# A nanobody on the helical face of a UmuC domain

The surface we are looking at is mostly helix, and it mixes acidic side chains with a histidine, an arginine and several aromatic rings. It belongs to a bacterial UmuC domain-containing protein, and the binder covering it is a 121-residue nanobody.

Here is the target: MFALFDCNCFYISCERVFNPSLEGKPVVVLSNNDGCIVARSPEAKALGIPMGAPYHKYKQQLQNAGAIALSSNYELYGDLSHRFYDVLFASVPEVEIYSIDECFLDLSGFAHLGTDGMMGFCSELREKILKWTGIPTGVGIASTNRQFRTIALRR

And here is the starting nanobody: QVQLQESGGGLVQPGGSLRLSCAASGRTSSISSSSWFRQAPGKEREFVAVAYSYTGATFYADSVQGRFTVSRDDAKNTVYLQMNSLKPEDTAVYYCAIRDWLSLGSKYAYWGQGTQVTVSA

Computed backbone of the complex, before any changes:
């Protein structure tokens, strides 16, 4: 059994930790080098704003929607990612890191808890991550491989 | 490259205190977190404490929570581990380790050589 932990819109979530007024708004994060969009909140995705697009091409549409554009703060993102993973490594012996905000937990050592017990463990772990980092996470549990991202426990 | 040098280890009685230092040199501007680990003879290395450079947050293993404090002096590129209320179980070689902000997860790019801490009755 594996659990997939991920942080929907990680850069946006990081920015919202220290600026709660961003909640519910269309938000984009821009590359510091070329001003291209490297992250989009769900609200910005709903406006049809493409990943990787130059901000200046969508600036008027975003401003009309009340959207916020932020420069990348990779030190913040790295710091919060490390906090996220440190919580996981303290709680689970085997973590397979996939990206800055996505990993698989090997739950084989917890099989004695049954499916309901493993779901409860993951829910407690999500709550711990939120408490320590301010970052909401999604979790999916499946018997194999990373194609199970559509199976999520809860936010 | 970053080089790390621990100091401050030694022999102490139970209930005593020690302060470990880890001085960093080289390209230190990329450091995102500084951690302490320890390894007792015949045991696997275990996490002790971490300080995160950008947020200033700290995180501790349950076994040392409330007794140990990690702190940083950015002007000296040094991280400290203040160890109070020491127990024989704390006897180990203590290592400092750093991650840069590009490192994923728990992978530490640079490690010190370690400093011995012995707590004996």
């Amino acid at each position: 059994m594996f659990a997939l932990f991920d942080c929907n819109c990680f850069y946006i979530s990081c920015e919202r930790v220290f600026n709660p007024s961003l909640e519910g708004k269309p938000v984009v994060v821009l590359s510091n080098n070329d001003g291209c969009i490297v992250a989009r909140s769900p609200e910005a995705k709903a406006l049809g704003i493409p990943m990787g697009a130059p901000y200046h091409k969508y600036k008027q549409q975003l401003q009309n929607a009340g959207a916020i554009a932020l420069s990348s703060n990779y030190e913040l993102y790295g710091d919060l990612s490390h906090r996220f993973y440190d919580v996981l490594f303290a709680s689970v012996p085997e973590v397979e890191i996939y990206s800055i905000d996505e990993c698989f937990l090997d739950l084989s050592g917890f099989a004695h808890l049954g499916t309901d017990g493993m779901m409860g463990f993951c829910s407690e772990l999500r709550e711990k991550i939120l408490k320590w980092t301010g970052i909401p996470t999604g979790v999916g549990i499946a018997s194999t491989n990373r194609q199970f991202r559509t199976i999520a426990l809860r936010r | 490259q970053v080089q790390l040098q621990e100091s401050g280890g030694g022999l102490v009685q139970p209930g005593g205190s020690l302060r470990l230092s880890c001085a960093a040199s080289g390209r230190t501007s990329s450091i995102s977190s500084s951690s302490w680990f320890r390894q007792a003879p015949g045991k696997e290395r275990e996490f002790v404490a971490v300080a995160y450079s950008y947020t200033g947050a700290t995180f501790y293993a349950d076994s040392v929570q409330g007794r140990f404090t990690v702190s940083r002096d950015d002007a000296k590129n040094t991280v400290y581990l203040q160890m109070n209320s020491l127990k024989p179980e704390d006897t180990a070689v203590y290592y400092c380790a750093i991650r840069d902000w590009l490192s994923l997860g728990s992978k530490y790019a640079y490690w010190g050589q370690g400093t011995q801490v012995t707590v004996s009755a």

All structures and binding effects here are computed estimates, untested by experiment. Numbering runs sequentially along each chain, without an antibody scheme.

The nanobody lies along target residues N73 to D86, touching them with its three binding loops, CDR1, CDR2 and CDR3. Each step makes one or more replacements in the template, meaning the best design so far.

## CDR2 and CDR3 along the helix

We begin with Y54K, R99K and L104V, a variant predicted to bind far worse. In the template, CDR2's Y54 lies against target N73, E75, L76 and D79, hydrogen bonding to N73 and, through backbone, to D79. In CDR3, R99 forms a salt bridge with target D86, and L104 rests on target S99 and I100. The variant cannot be placed reliably, and we cannot divide the blame among its replacements. We keep the template.

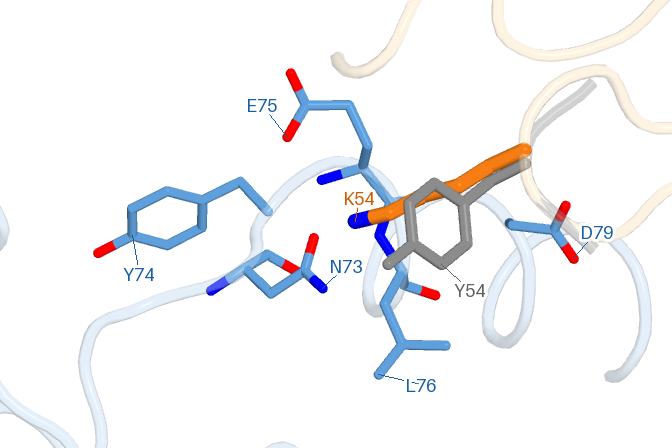
Y54K is overlaid on the template's pose near target N73, E75, L76 and D79, with the old side chain gray, the new one orange and target residues blue. The close-ups each come from a single predicted structure, whose polar contacts are dashed; the text goes by what most predictions agree on, which may be fewer bonds.

Step two alters CDR3 by D100Y and W101Y, and the modelled grip stays about as it was. Binder position 100 only grazes target H82, before and after. The smaller ring at 101 keeps target E75 and trades Y74 for G78, while the binder's F59 slips off target D86 and A90. Tyrosine seems a passable substitute for tryptophan, but neither replacement is kept.

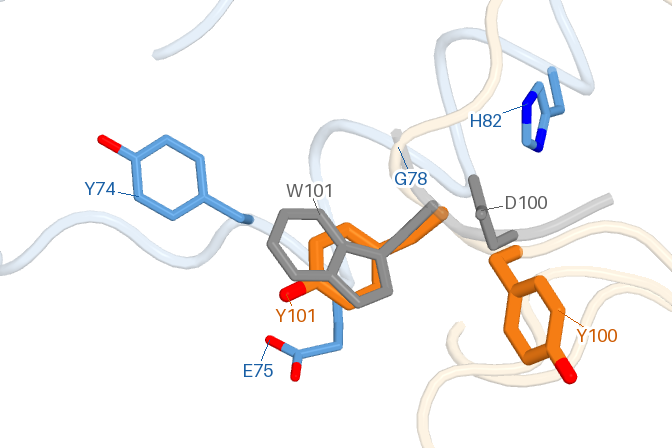
W101Y and D100Y are shown with target Y74, E75, G78 and H82.

Our next mutant, D100M, is classed as affinity-reducing in the prediction. Methionine removes a negative charge from CDR3, yet it brushes target H82 just as aspartate does, so the contacts do not explain the loss. Aspartate stays.

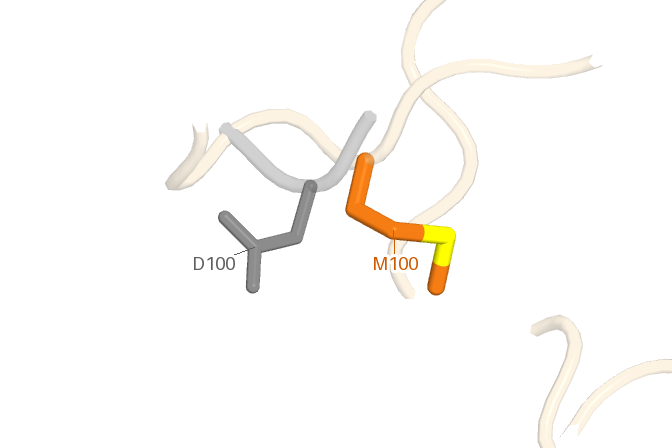
D100M is shown with no target residue near enough to draw.

## The loops around target H82 and D86

Step four brings S32L, F59P and R99Y, and the summary is a large predicted setback. CDR1's S32 originally hydrogen bonds to target H82, CDR2's F59 covers target D86, A90 and W132, and the binder's R99 pairs with D86. The replacements remove a hydroxyl, an aromatic ring and a positive charge, respectively. Any of these could matter, but no dependable pose emerges to tell us, and we discard them.

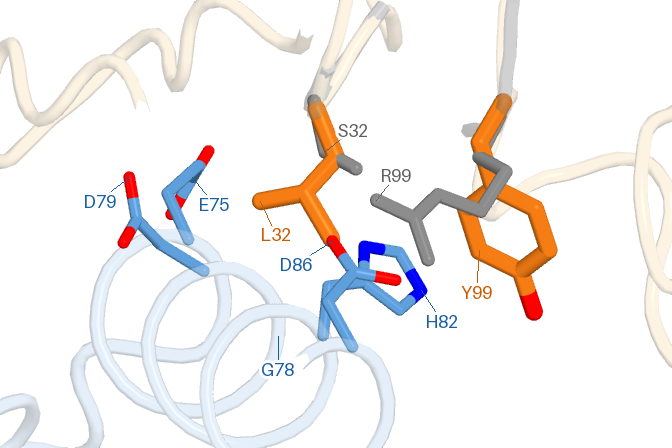
R99Y and S32L are overlaid on the template's pose near target D79, H82 and D86.

In the presence of S53Y, L102I and G105I, predicted binding appears enhanced. The contacts offer little explanation. In CDR2, position 53 still only skims target D79. In CDR3, position 102 has no lasting partner, and 105 goes from faint contact with target H82, Y85 and I97 to faint contact with H82 alone. The binder's A57 even leaves target R83, and its F59 leaves target D86. Replacing glycine may stiffen CDR3, but the credit belongs to the group, and all three enter the template.

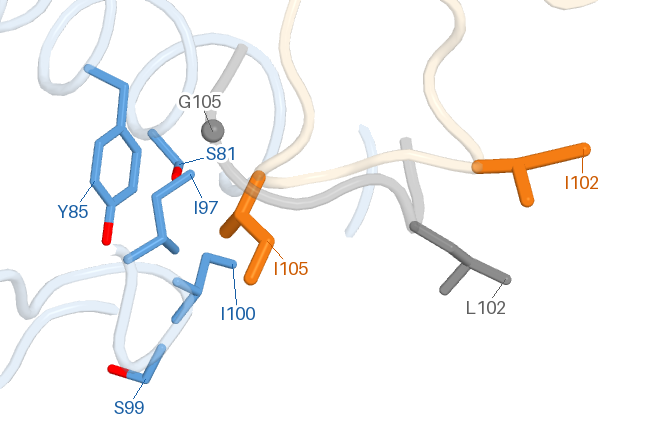
G105I and L102I are shown with target S81, Y85, I97, S99 and I100.

For binding, step six, Y52N with S103L, is predicted to be very harmful. CDR2's Y52 lies across target D79, H82 and R83 and hydrogen bonds to D86, whereas CDR3's S103 has no stable contact in this template. Asparagine is probably too short to do tyrosine's job, though leucine could also disturb its loop. The variant has no convincing pose and is dropped.

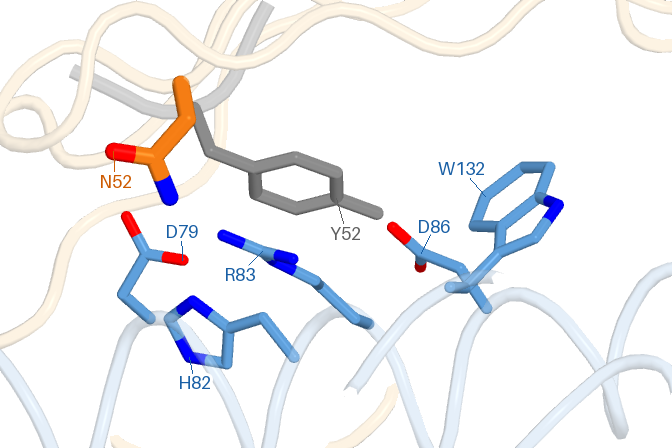
Y52N is overlaid on the template's pose among target D79, H82, R83, D86 and W132.

## Along CDR3 and its neighbors

Now take D100Y alone: this variant is expected to bind about as well as the template. Either side chain merely grazes target H82, so the ring apparently finds nothing useful to cover. We keep aspartate.

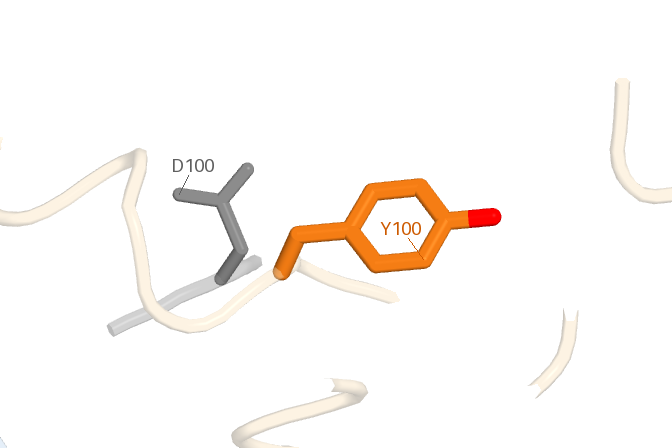
D100Y is shown with no target residue within drawing range.

Step eight alters the binder by R99K and K107F, and its predicted grip is greatly loosened. The template's R99 leans on target H82 and pairs with D86, while its K107 has no regular partner. Lysine preserves the charge at 99 but changes its reach and hydrogen-bonding geometry. Without a trustworthy pose, the cause remains open, and the template stands.

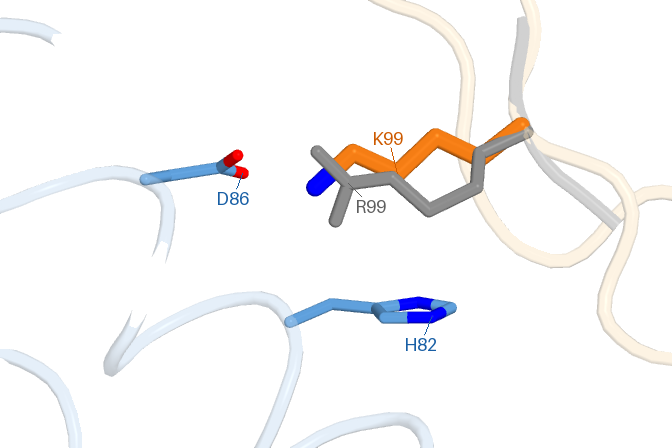
R99K is overlaid on the template's pose beside target H82 and D86.

The mutant with S30G, R99K and S106D is classed as strongly affinity-reducing in the model. Neither S30 in CDR1 nor S106 in CDR3 holds the target steadily beforehand, while the binder's R99 has its salt bridge. Afterward, no pose is reliable. Glycine might loosen CDR1, or aspartate might be unwelcome near an acidic helix, but neither idea is tested separately. Nothing carries forward.

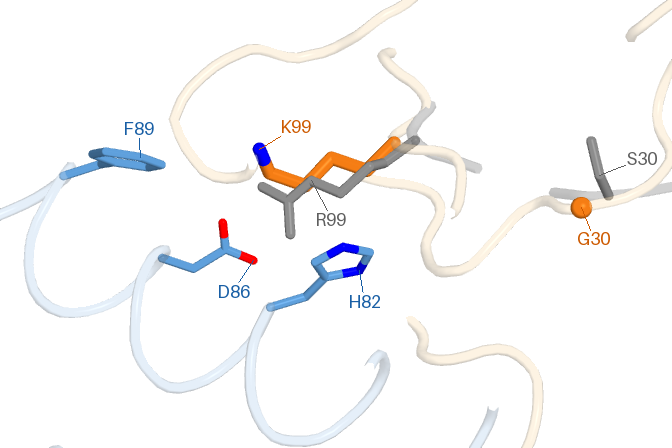
R99K and S30G are overlaid on the template's pose with target H82, D86 and F89.

For step ten, Y52R with L104F, the summary is a major predicted setback. Arginine replaces the binder ring that spans target D79, H82 and R83, potentially bringing positive charge beside R83. Phenylalanine adds bulk where the binder's L104 meets target I100. Either might account for the lack of a clear pose, and both are set aside.

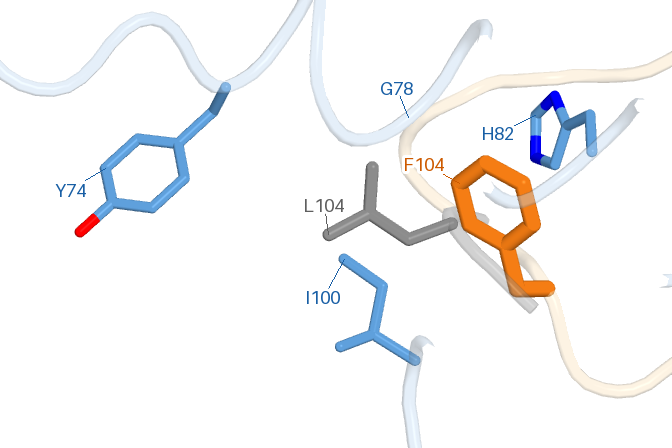
L104F is overlaid on the template's pose near target Y74, G78, H82 and I100.

With K107F and Y108K present, binding appears stronger in the prediction. Where the binder's K107 has no steady partner, F107 settles against target H82, plausibly because a flat ring suits histidine. Binder position 108 gives up only a glancing contact with target D86. Elsewhere, the binder's Y52 gains target W132, and its L104 gains target Y11 and Y74. The broader packing may explain the benefit, and the pair joins the template.

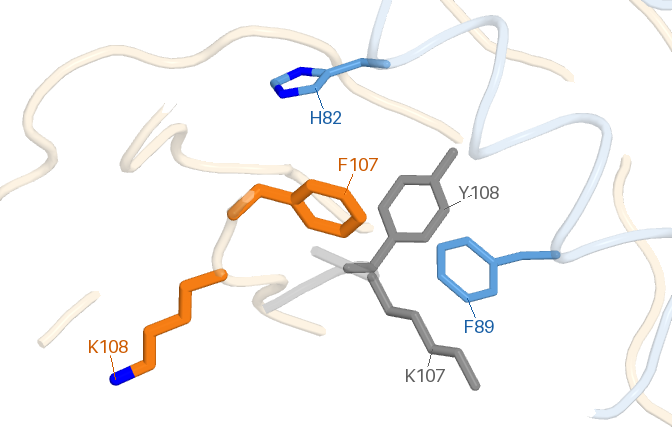
K107F and Y108K are shown near target H82 and F89, with the old binder overlaid on the new pose.

Step twelve combines F59L, S103T and I105F, which are computed to be very harmful to binding. In this template, the binder's F59 rests on target R83 and W132, its S103 skims target H82, and its I105 now nestles against target Y85, I97, S99 and I100. A ring at 105 might crowd that patch, and leucine at 59 might cover too little. The variant's placement is uncertain, and we leave it behind.

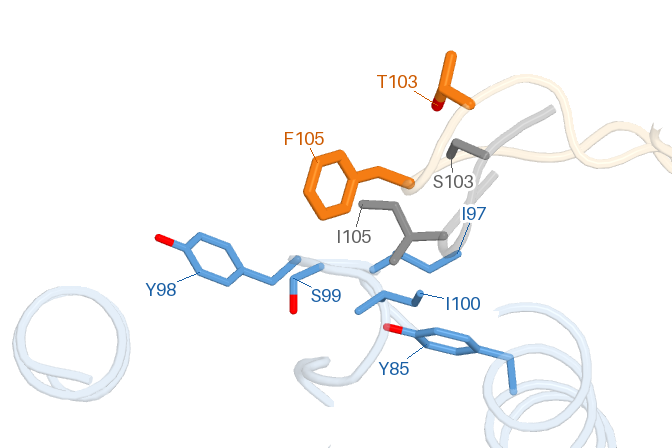
I105F and S103T are shown with target Y85, I97, Y98, S99 and I100.

## From target N73 to D86 and W132

The Y54D variant is predicted to bind far worse, and here a single replacement is responsible. The binder's tyrosine spreads over target N73, E75, L76 and D79. Aspartate removes that broad surface and would put negative charge near two acidic target residues. Lost packing and repulsion are thus plausible reasons why no firm pose emerges. Tyrosine stays.

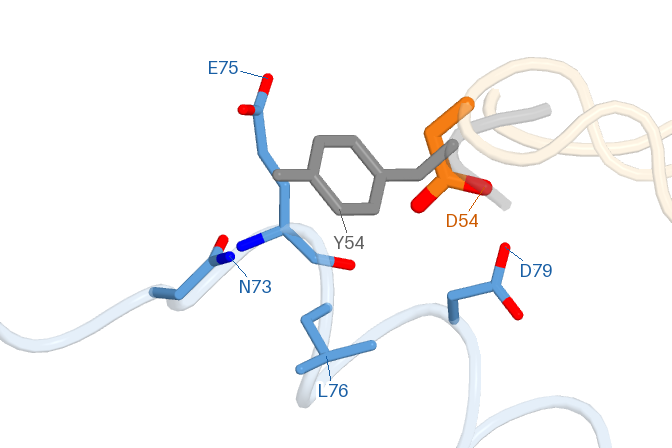
Y54D is overlaid on the template's pose beside target N73, E75, L76 and D79.

Step fourteen alters CDR2 by Y52Q and F59L, and the modelled grip loosens sharply. Both original rings touch target R83 and W132, and the binder's Y52 also reaches target D79, H82 and D86. Glutamine and leucine lack the aromatic faces that suit arginine and tryptophan, which may be why the variant finds no settled position. The template is unchanged.

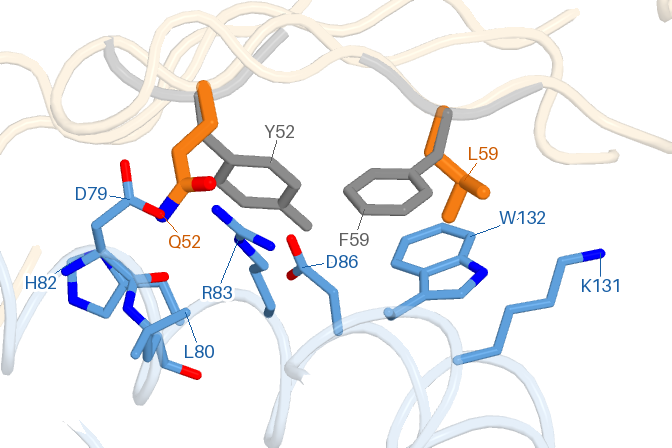
Y52Q and F59L are overlaid on the template's pose near target D79, H82, R83, D86 and W132.

The mutant carrying V50I, Y52N and F59A falls in the strongly affinity-reducing class, by prediction. All three original CDR2 residues touch target W132. Isoleucine adds a little bulk, probably too little to make up for two missing rings, though we have no reliable pose to inspect. None is retained.

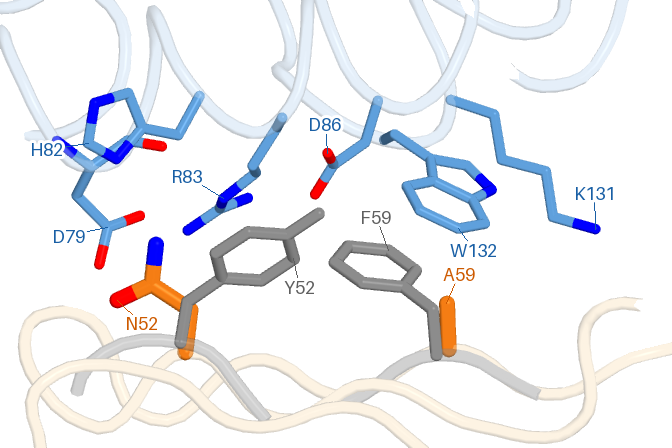
Y52N and F59A are overlaid on the template's pose near target R83, D86, K131 and W132.

For step sixteen, F59V alone, the summary is a large computed setback. Valine still touches target W132 but no longer reaches R83. The binder's Y52 also loses target H82 and W132, and its Y54 loses the backbone hydrogen bond to target D79. New contacts appear, from binder Y52, R99 and W101 to target D86, F89 and H82, respectively, but evidently do not compensate. The ring at 59 seems to help seat the whole of CDR2, and we keep it.

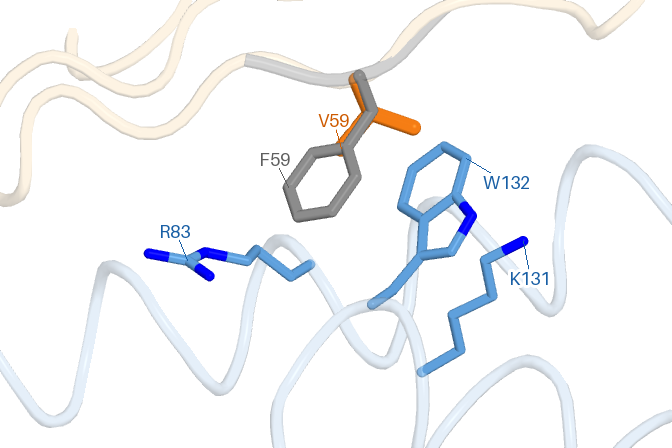
F59V is shown with target R83, K131 and W132.

In the presence of R99K alone, predicted binding appears enhanced. Lysine keeps the salt bridge to target D86, while the binder's Y52 loses target H82 and its W101 loses target Y74, so the contacts do not explain the gain. Lysine enters the template. Its earlier failures came with other replacements and on other templates. Indeed, this design differs from the step eight variant only by Y108K, suggesting that a residue without steady target contact can matter greatly, perhaps by shaping CDR3.

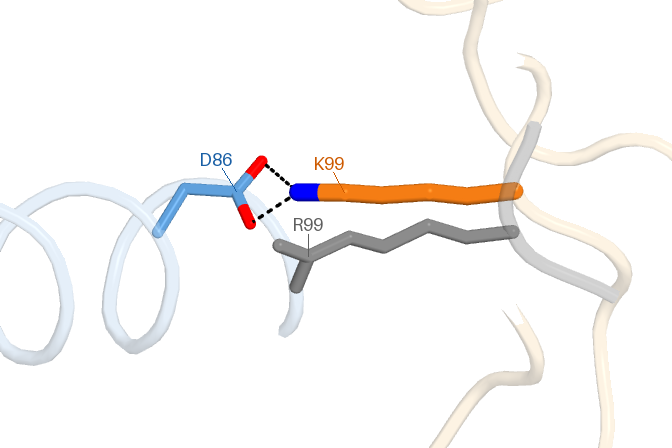
R99K is shown beside target D86.

## The whole interface

That template is our best design, predicted to bind far better than the start. It carries S53Y, R99K, L102I, G105I, K107F and Y108K.

Here is its sequence: QVQLQESGGGLVQPGGSLRLSCAASGRTSSISSSSWFRQAPGKEREFVAVAYYYTGATFYADSVQGRFTVSRDDAKNTVYLQMNSLKPEDTAVYYCAIKDWISLISFKAYWGQGTQVTVSA

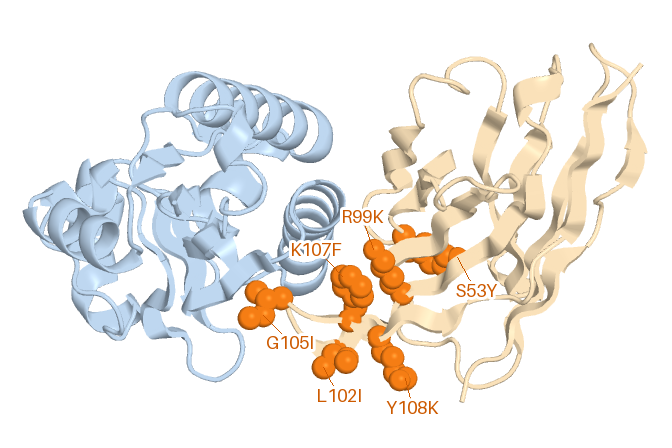
The final complex is shown with the target pale blue, the binder pale orange and the side chains that differ from the start as orange spheres.

So what does this target want? The predictions favor an aromatic CDR2: tyrosine at 54 over target N73, E75, L76 and D79, phenylalanine at 59 against target R83 and W132, and tyrosine at 52 hydrogen bonding to target D86. Single replacements support the first two, while 52 is only ever changed in company. Around them, the binder's T55 hydrogen bonds to target D79 and R83, its S32 hydrogen bonds to target H82, and its F47 and V50 cover target W132.

In CDR3, the predictions favor a positive charge at 99 facing target D86, with lysine preferred once F107 and K108 are present. They also favor hydrophobic cover, although these positions are never changed singly: binder L104 against target Y11, Y74, Y77 and I100, binder I105 against target Y85, I97 and I100, and rings at 101 and 107 beside target H82.

They argue against shrinking the CDR2 rings, placing an acid beside target E75 and D79, and putting methionine at binder position 100. And they suggest judging even a conservative replacement together with the loop around it.